# Minibinder variants against a Campylobacterota AMP-activated protein kinase glycogen-binding domain-containing protein

Target sequence: MLKITKKGDKAWVTFSFLPESKGEVFLCGEWNGWQDEKMKVKKSGEYYLTKVLKCDESYEFGYKVDNRWSCDSQVESVESPFGSKNSLLKL

Starting binder sequence: SVIRRLIRENKKLYRELLKESRRLIKSVKSKAKKKKMKRHFARFKGMFKGAMKSVRKLLKKGKKSLDKTIRRYLRENLKDMRKFRKNMRRVAQ

Computed backbone of the complex, before any changes:
């Protein structure tokens, strides 16, 4: 799930993800060359992370739960190079 | 070590896939297929570079407790590269 707040040419994008099982959850996206970023966790078990990204850009991304890839269920997906799917963030 | 061996295997397969992908893209006549393959190829390259950066960060921590995680990550990356190869060959058909 995404919450987006735009101001000028930038967007504050909060990624929220509730995994099926416990474990480390990472956010992975085009904005930093697909490097894993560890997500924070709420008491509810929901994982989150806020990124400041440039408007008028599109970014592919996903989540890793113990190295298992997941898309955001509320975000448009596109075909990945591996024949799976990536989530598509349009700003 | 096993980790050094896996890193060499990842880099070797990556170089082989660069060469094969370029040949496949060149051989395809359909403009739509070629555009799709070029897009996949560019994204694959970015994802590989990111994966290797992640491995280097874990190695810099220097903890033996991370060795199993690093080996698993490198093995999974080899699997992902094989999936990429299969998908590129499929799209080229």
């Amino acid at each position: 799930m995404l919450k987006i707040t735009k101001k000028g040419d930038k967007a504050w994008v909060t990624f929220s993800f509730l995994p099926e099982s416990k474990g480390e959850v990472f956010l992975c996206g085009e904005w930093n060359g697909w490097q894993d970023e560890k997500m924070k966790v709420k008491k509810s078990g929901e994982y989150y992370l806020t990124k400041v990204l440039k408007c008028d850009e599109s970014y592919e991304f996903g989540y890793k739960v113990d190295n298992r890839w997941s898309c955001d269920s509320q975000v448009e997906s596109v075909e990945s190079p591996f024949g799976s799917k990536n989530s598509l963030l349009k700003l | 070590s096993v980790i050094r061996r896996l890193i060499r295997e990842n880099k070797k397969l990556y170089r082989e896939l660069l060469k094969e992908s370029r040949r496949l893209i060149k051989s395809v006549k359909s403009k739509a297929k070629k555009k799709k393959m070029k897009r996949h190829f560019a994204r694959f390259k970015g994802m590989f570079k990111g994966a290797m950066k992640s491995v280097r960060k874990l190695l810099k921590k220097g903890k033996k407790s991370l060795d199993k995680t690093i080996r698993r990550y490198l093995r999974e990356n080899l699997k992902d590269m094989r999936k990429f190869r299969k998908n590129m060959r499929r799209v080229a058909q």

The site centred on a target loop bearing Pro81 and Phe82, with Trp34 and Trp69 nearby and acidic residues such as Glu30, Glu60 and Glu79 around them. The 93-residue binder faced it with helices 2 and 3. All structures and binding outcomes here came from computation, and none was measured. Each variant was built on and compared with the working design, the best up to that point. All swaps were in the binder.

## Around target Pro81

Phe84Val, in helix 3, was expected to give a weaker binder. The phenylalanine had rested against target Pro81 and Phe82. A small, branched valine probably could not cover those rings, but the variant could not be placed reliably on the target, leaving its contacts unknown.

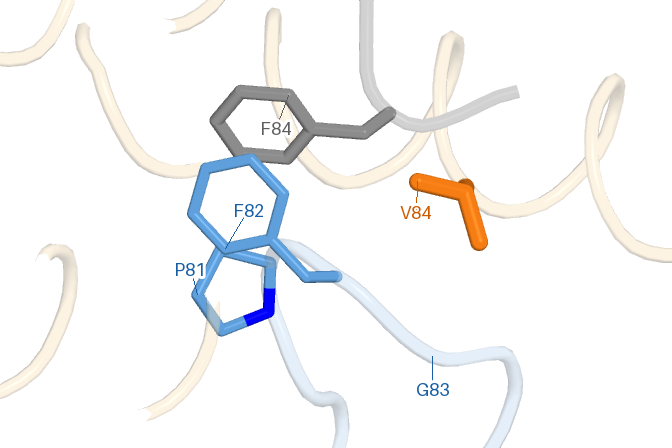
Phe84Val beside target Pro81, Phe82 and Gly83, with the old side chain gray, the new one orange and target residues blue. Here and below, any dashes link polar atoms that lie close in one sampled model; only those that persist from model to model count as bonds in the text.

His40Trp, in helix 2, was predicted to make a far stronger binder and became the working design. Histidine had lain against target Glu79 and Pro81, and the larger indole also covered Ser80. The whole binder shifted: its Arg39 gained a salt bridge to target Glu30, its Arg43 left Glu60 for Trp34 and Trp69, and its Met47 lost Trp34. The gain may have reflected this repositioning as well as the broader ring.

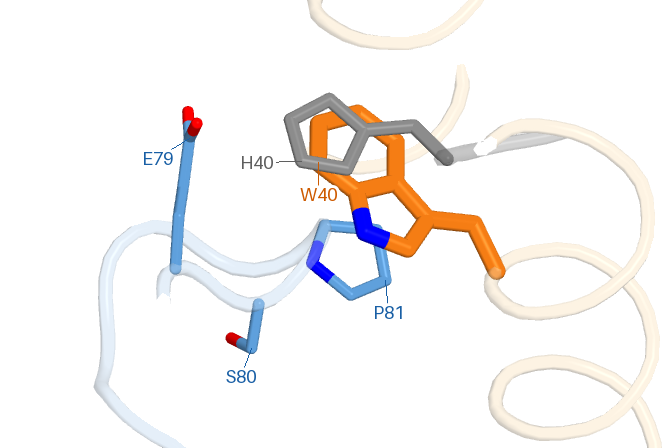
His40Trp with target Glu79, Ser80 and Pro81.

Trp40Asp left expected binding about the same, so tryptophan stayed. Aspartate touched only target Pro81. Binder Lys36 and Arg90 lost their salt bridges to Glu79, and Asn87 lost its hydrogen bond to Pro81. New links from binder Arg72 to the target Asp66 backbone and from Glu76 to target Arg68 may have compensated, but ring size alone could not explain this position.

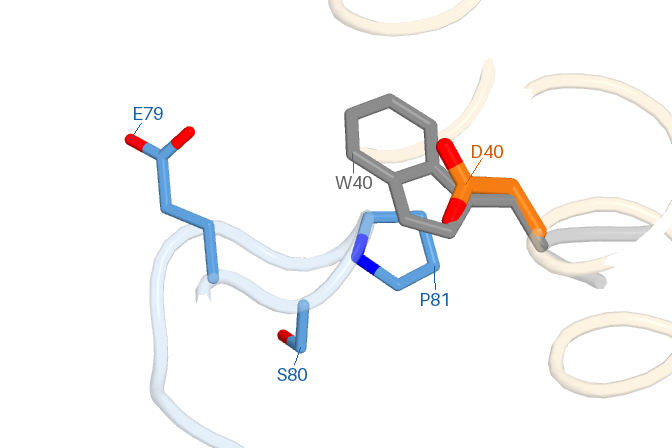
Trp40Asp with target Glu79, Ser80 and Pro81.

Ala51Leu and Phe84Tyr together were expected to yield a stronger binder, and both were carried forward. Tyrosine preserved the packing against target Pro81 and Phe82 and the main-chain hydrogen bond to Pro81. Position 51, in helix 2, only grazed the target with either side chain. Binder Glu76 traded a hydrogen bond to target Asn67 for a salt bridge to Arg68, while binder Asp80 eased away from Phe82. Neither swap could be credited alone.

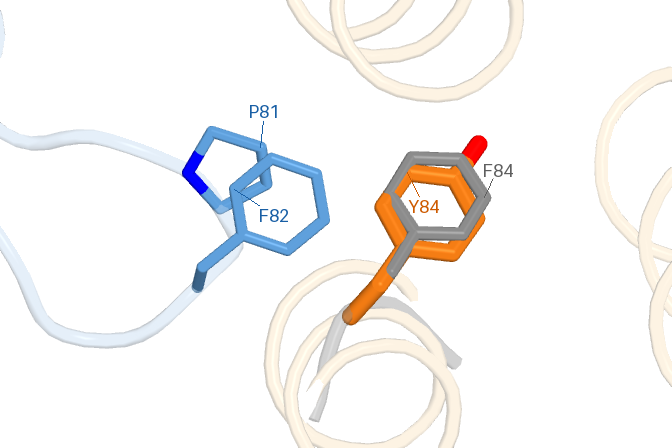
Phe84Tyr with target Pro81 and Phe82.

## The target loop and its neighbouring tryptophans

With Arg43Gln in helix 2, the model predicted a stronger binder, and the swap was kept. Arginine had stretched across target Trp34, Trp69, Pro81 and Phe82. Glutamine retained Trp34 and Phe82 and added a hydrogen bond to target Asn86, while binder Met47 reached Trp69. A neutral amide may have suited this largely aromatic patch better than a charge.

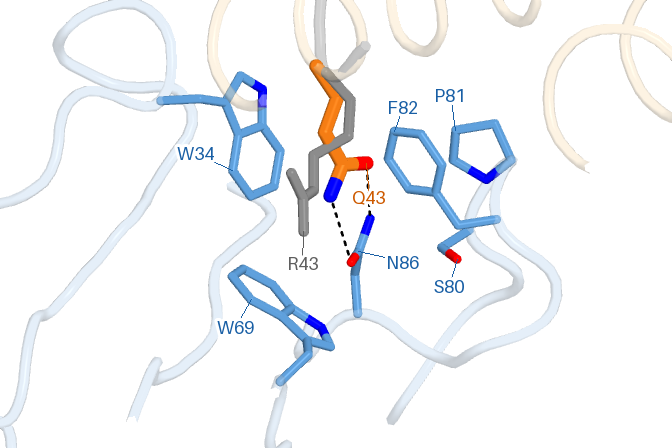
Arg43Gln among target Trp34, Trp69, Phe82 and Asn86.

Asn87Ser, in helix 3, made little difference to predicted binding and was not adopted. Both side chains touched target Pro81 and hydrogen-bonded to its backbone, so a hydroxyl apparently served as well as an amide.

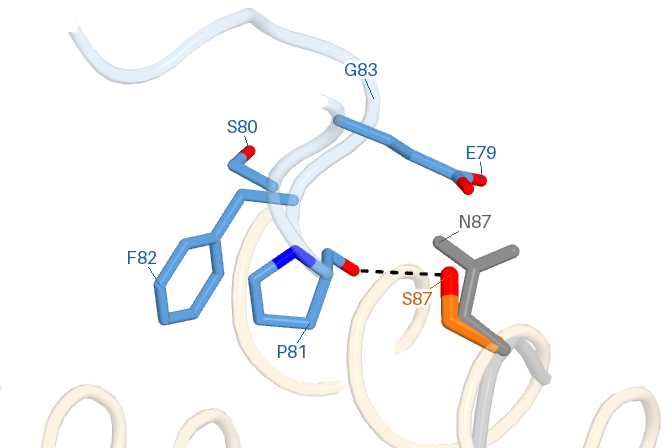
Asn87Ser beside the target stretch from Glu79 to Gly83.

The variant combining Gln43Asn and Tyr84Lys was expected to be a weaker binder and was dropped. Asparagine, one carbon shorter, kept target Trp34 but lost Phe82 and the bond to Asn86. Lysine only brushed Phe82, giving up the tyrosine's packing and main-chain bond to Pro81. Binder Lys36 and Trp40 also lost target Glu79, although new contacts formed elsewhere. Either swap, or both, could have loosened the hold on the loop.

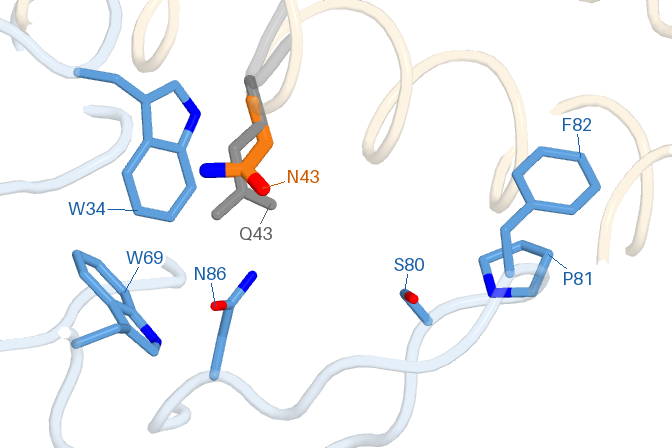
Gln43Asn among target Trp34, Trp69, Phe82 and Asn86.

Arg39Lys with Tyr84Phe was predicted to bind much like the working design, which was retained. Lysine kept both salt bridges from helix 2 to target Glu30 and Glu60, and phenylalanine kept the contacts with Pro81 and Phe82. This suggested that the tyrosine hydroxyl mattered little here.

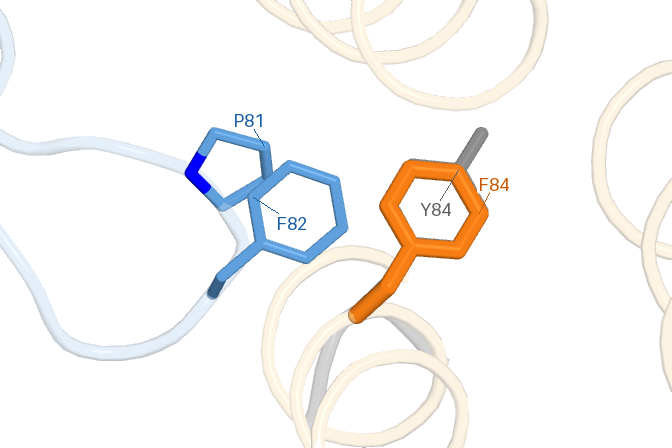
Tyr84Phe with target Pro81 and Phe82.

## The acidic rim and the flank of target Phe82

A weaker binder was expected from Arg39Asn plus Asp80Val, and neither was kept. Asparagine touched target Glu30 and hydrogen-bonded to Glu60, but could not replace the arginine's salt bridges. Valine, in helix 3, settled against target Phe82, which aspartate had only skimmed. Binder Arg72 also lost its salt bridge to target Asp66. Lost charge pairing may have contributed, but the two swaps were not separated.

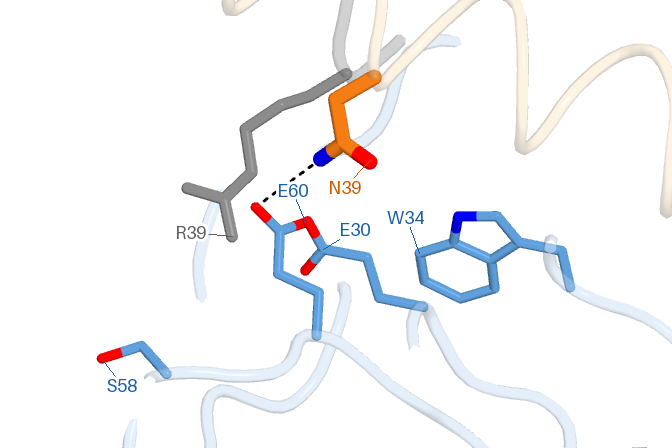
Arg39Asn with target Glu30, Trp34, Ser58 and Glu60.

Arg72Asp and Asp80Pro, both in helix 3, left predicted binding essentially unchanged and were set aside. Position 72 lost its salt bridge to target Asp66 but also escaped the like charge of Arg68, which in turn lost its bridge to binder Glu76. Proline made closer contact with target Phe82, though it usually strains a helix. These effects may have cancelled.

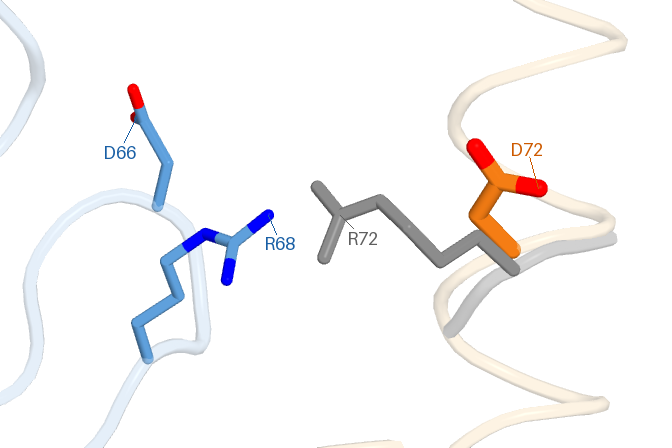
Arg72Asp with target Asp66 and Arg68.

Phe44Leu, in helix 2, was expected to give an equally strong binder, and phenylalanine stayed. The ring had leaned on target Phe82, whereas leucine scarcely reached it, suggesting a dispensable contact.

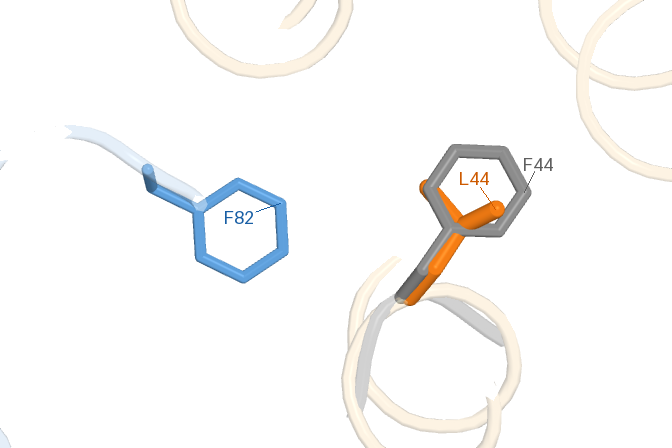
Phe44Leu beside target Phe82.

Pairing Arg39Ser with Gly50Ala brought no clear change in predicted strength, so the working design stood. Serine gave up the salt bridges to target Glu30 and Glu60, and alanine, further along helix 2, made only glancing contacts, as glycine had. The binder's Gly46 backbone gained a hydrogen bond to target Gln35, while Tyr84 lost its bond to Pro81. Losing the Arg39 bridges was therefore unlikely to explain the earlier Arg39Asn and Asp80Val result by itself.

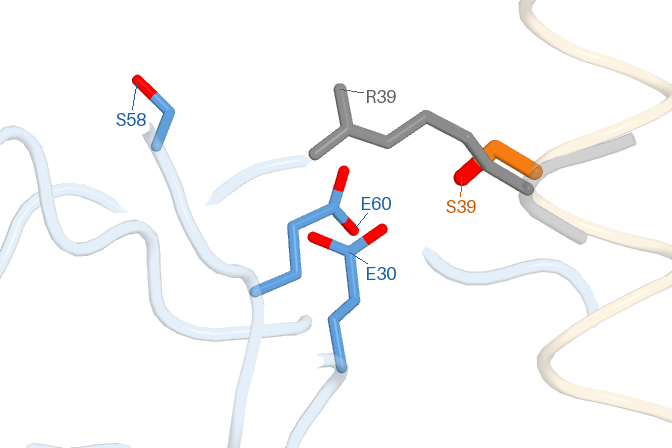
Arg39Ser with target Glu30, Ser58 and Glu60.

## Helix 3 against the target loop

Tyr84Met was expected to be a comparable binder and was not taken forward. Methionine maintained the packing against target Pro81 and Phe82 and the main-chain hydrogen bond. Alongside the valine and lysine variants, this implied a need for nonpolar bulk and reach, with or without a ring.

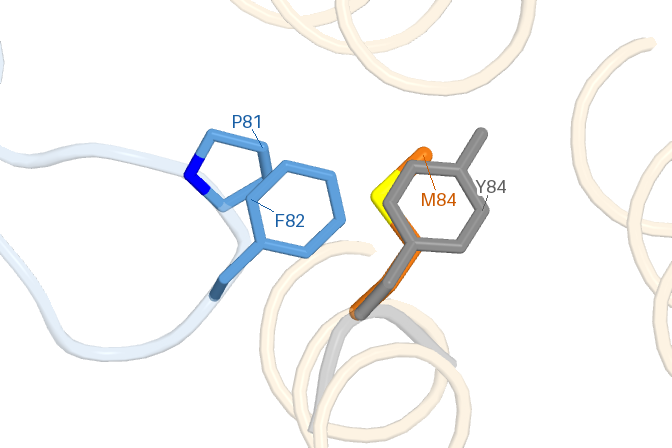
Tyr84Met with target Pro81 and Phe82.

Predicted binding held steady with Asn87Thr, and asparagine remained. Threonine, like serine, preserved the contact with target Pro81 and the bond to its backbone. Binder Lys36 lost its bridge to target Glu79 and Trp40 lost Ser80, at no evident cost.

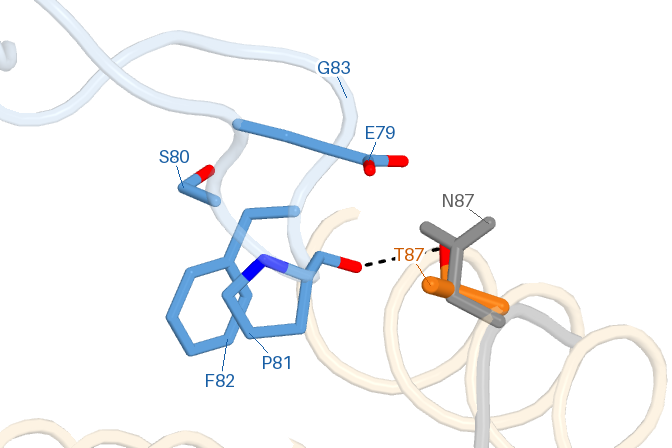
Asn87Thr beside the target stretch from Glu79 to Gly83.

## Helix 2 near target Trp34

Gln43Phe was predicted to be neither a stronger nor a weaker binder, so glutamine was retained. The ring spread over target Trp34, Trp69, Ser80, Pro81, Phe82 and Asn86, but the hydrogen bond to Asn86 disappeared and binder Phe44 lost Phe82. Wider packing seemingly balanced these losses.

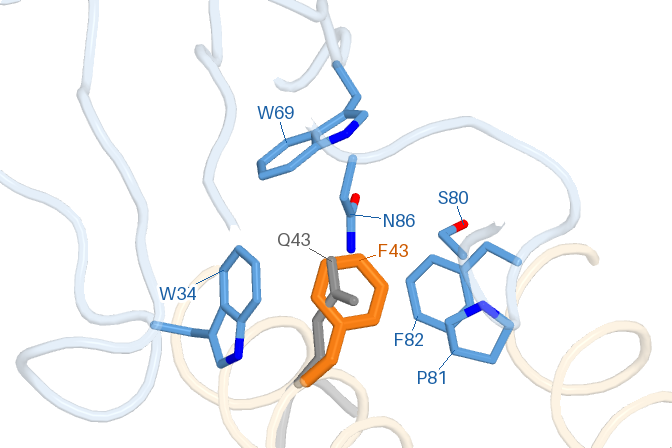
Gln43Phe among target Trp34, Trp69, Ser80, Pro81, Phe82 and Asn86.

Gly50Asp left expected strength about level and was not adopted. Where glycine had hardly met the target, aspartate lay against Gln35 and Asp36, hydrogen-bonded to the Asp36 backbone and formed a salt bridge with Lys64. Repulsion from Asp36 and the cost of stripping water from a carboxylate may have offset those gains.

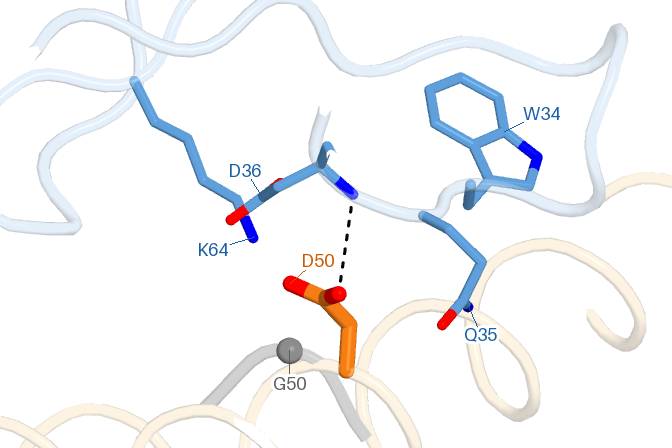
Gly50Asp with target Trp34, Gln35, Asp36 and Lys64.

## The whole interface

The best design carried His40Trp, Arg43Gln, Ala51Leu and Phe84Tyr. It was expected to be a far stronger binder than the start, and its interface was modelled with confidence.

Final binder sequence: SVIRRLIRENKKLYRELLKESRRLIKSVKSKAKKKKMKRWFAQFKGMFKGLMKSVRKLLKKGKKSLDKTIRRYLRENLKDMRKYRKNMRRVAQ

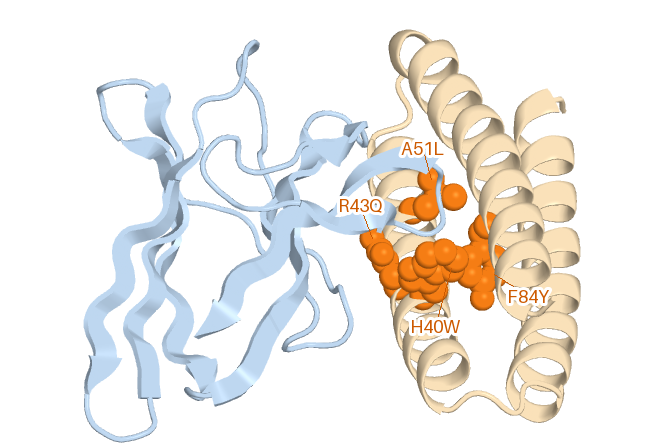
The final complex, with the target pale blue, the binder pale orange and side chains that differ from the start as orange spheres.

The predictions favored a binder that enclosed target Pro81 and Phe82, chiefly through positions 40, 43 and 84. Position 40 did far better with tryptophan than histidine, although aspartate roughly matched it with different contacts. Position 43 preferred a neutral side chain long enough to reach target Phe82 and Asn86, either glutamine or phenylalanine. Position 84 suited a large, mostly nonpolar residue such as tyrosine, phenylalanine or methionine. At 87, each small hydrogen-bond donor tried served about equally well.

Salt bridges lined the rim, but several could be lost or added with little predicted effect. The clearest thing to avoid was a short side chain such as valine at 84. Lysine at 84 with asparagine at 43, and asparagine at 39 with valine at 80, were also disfavored, though only tested as pairs.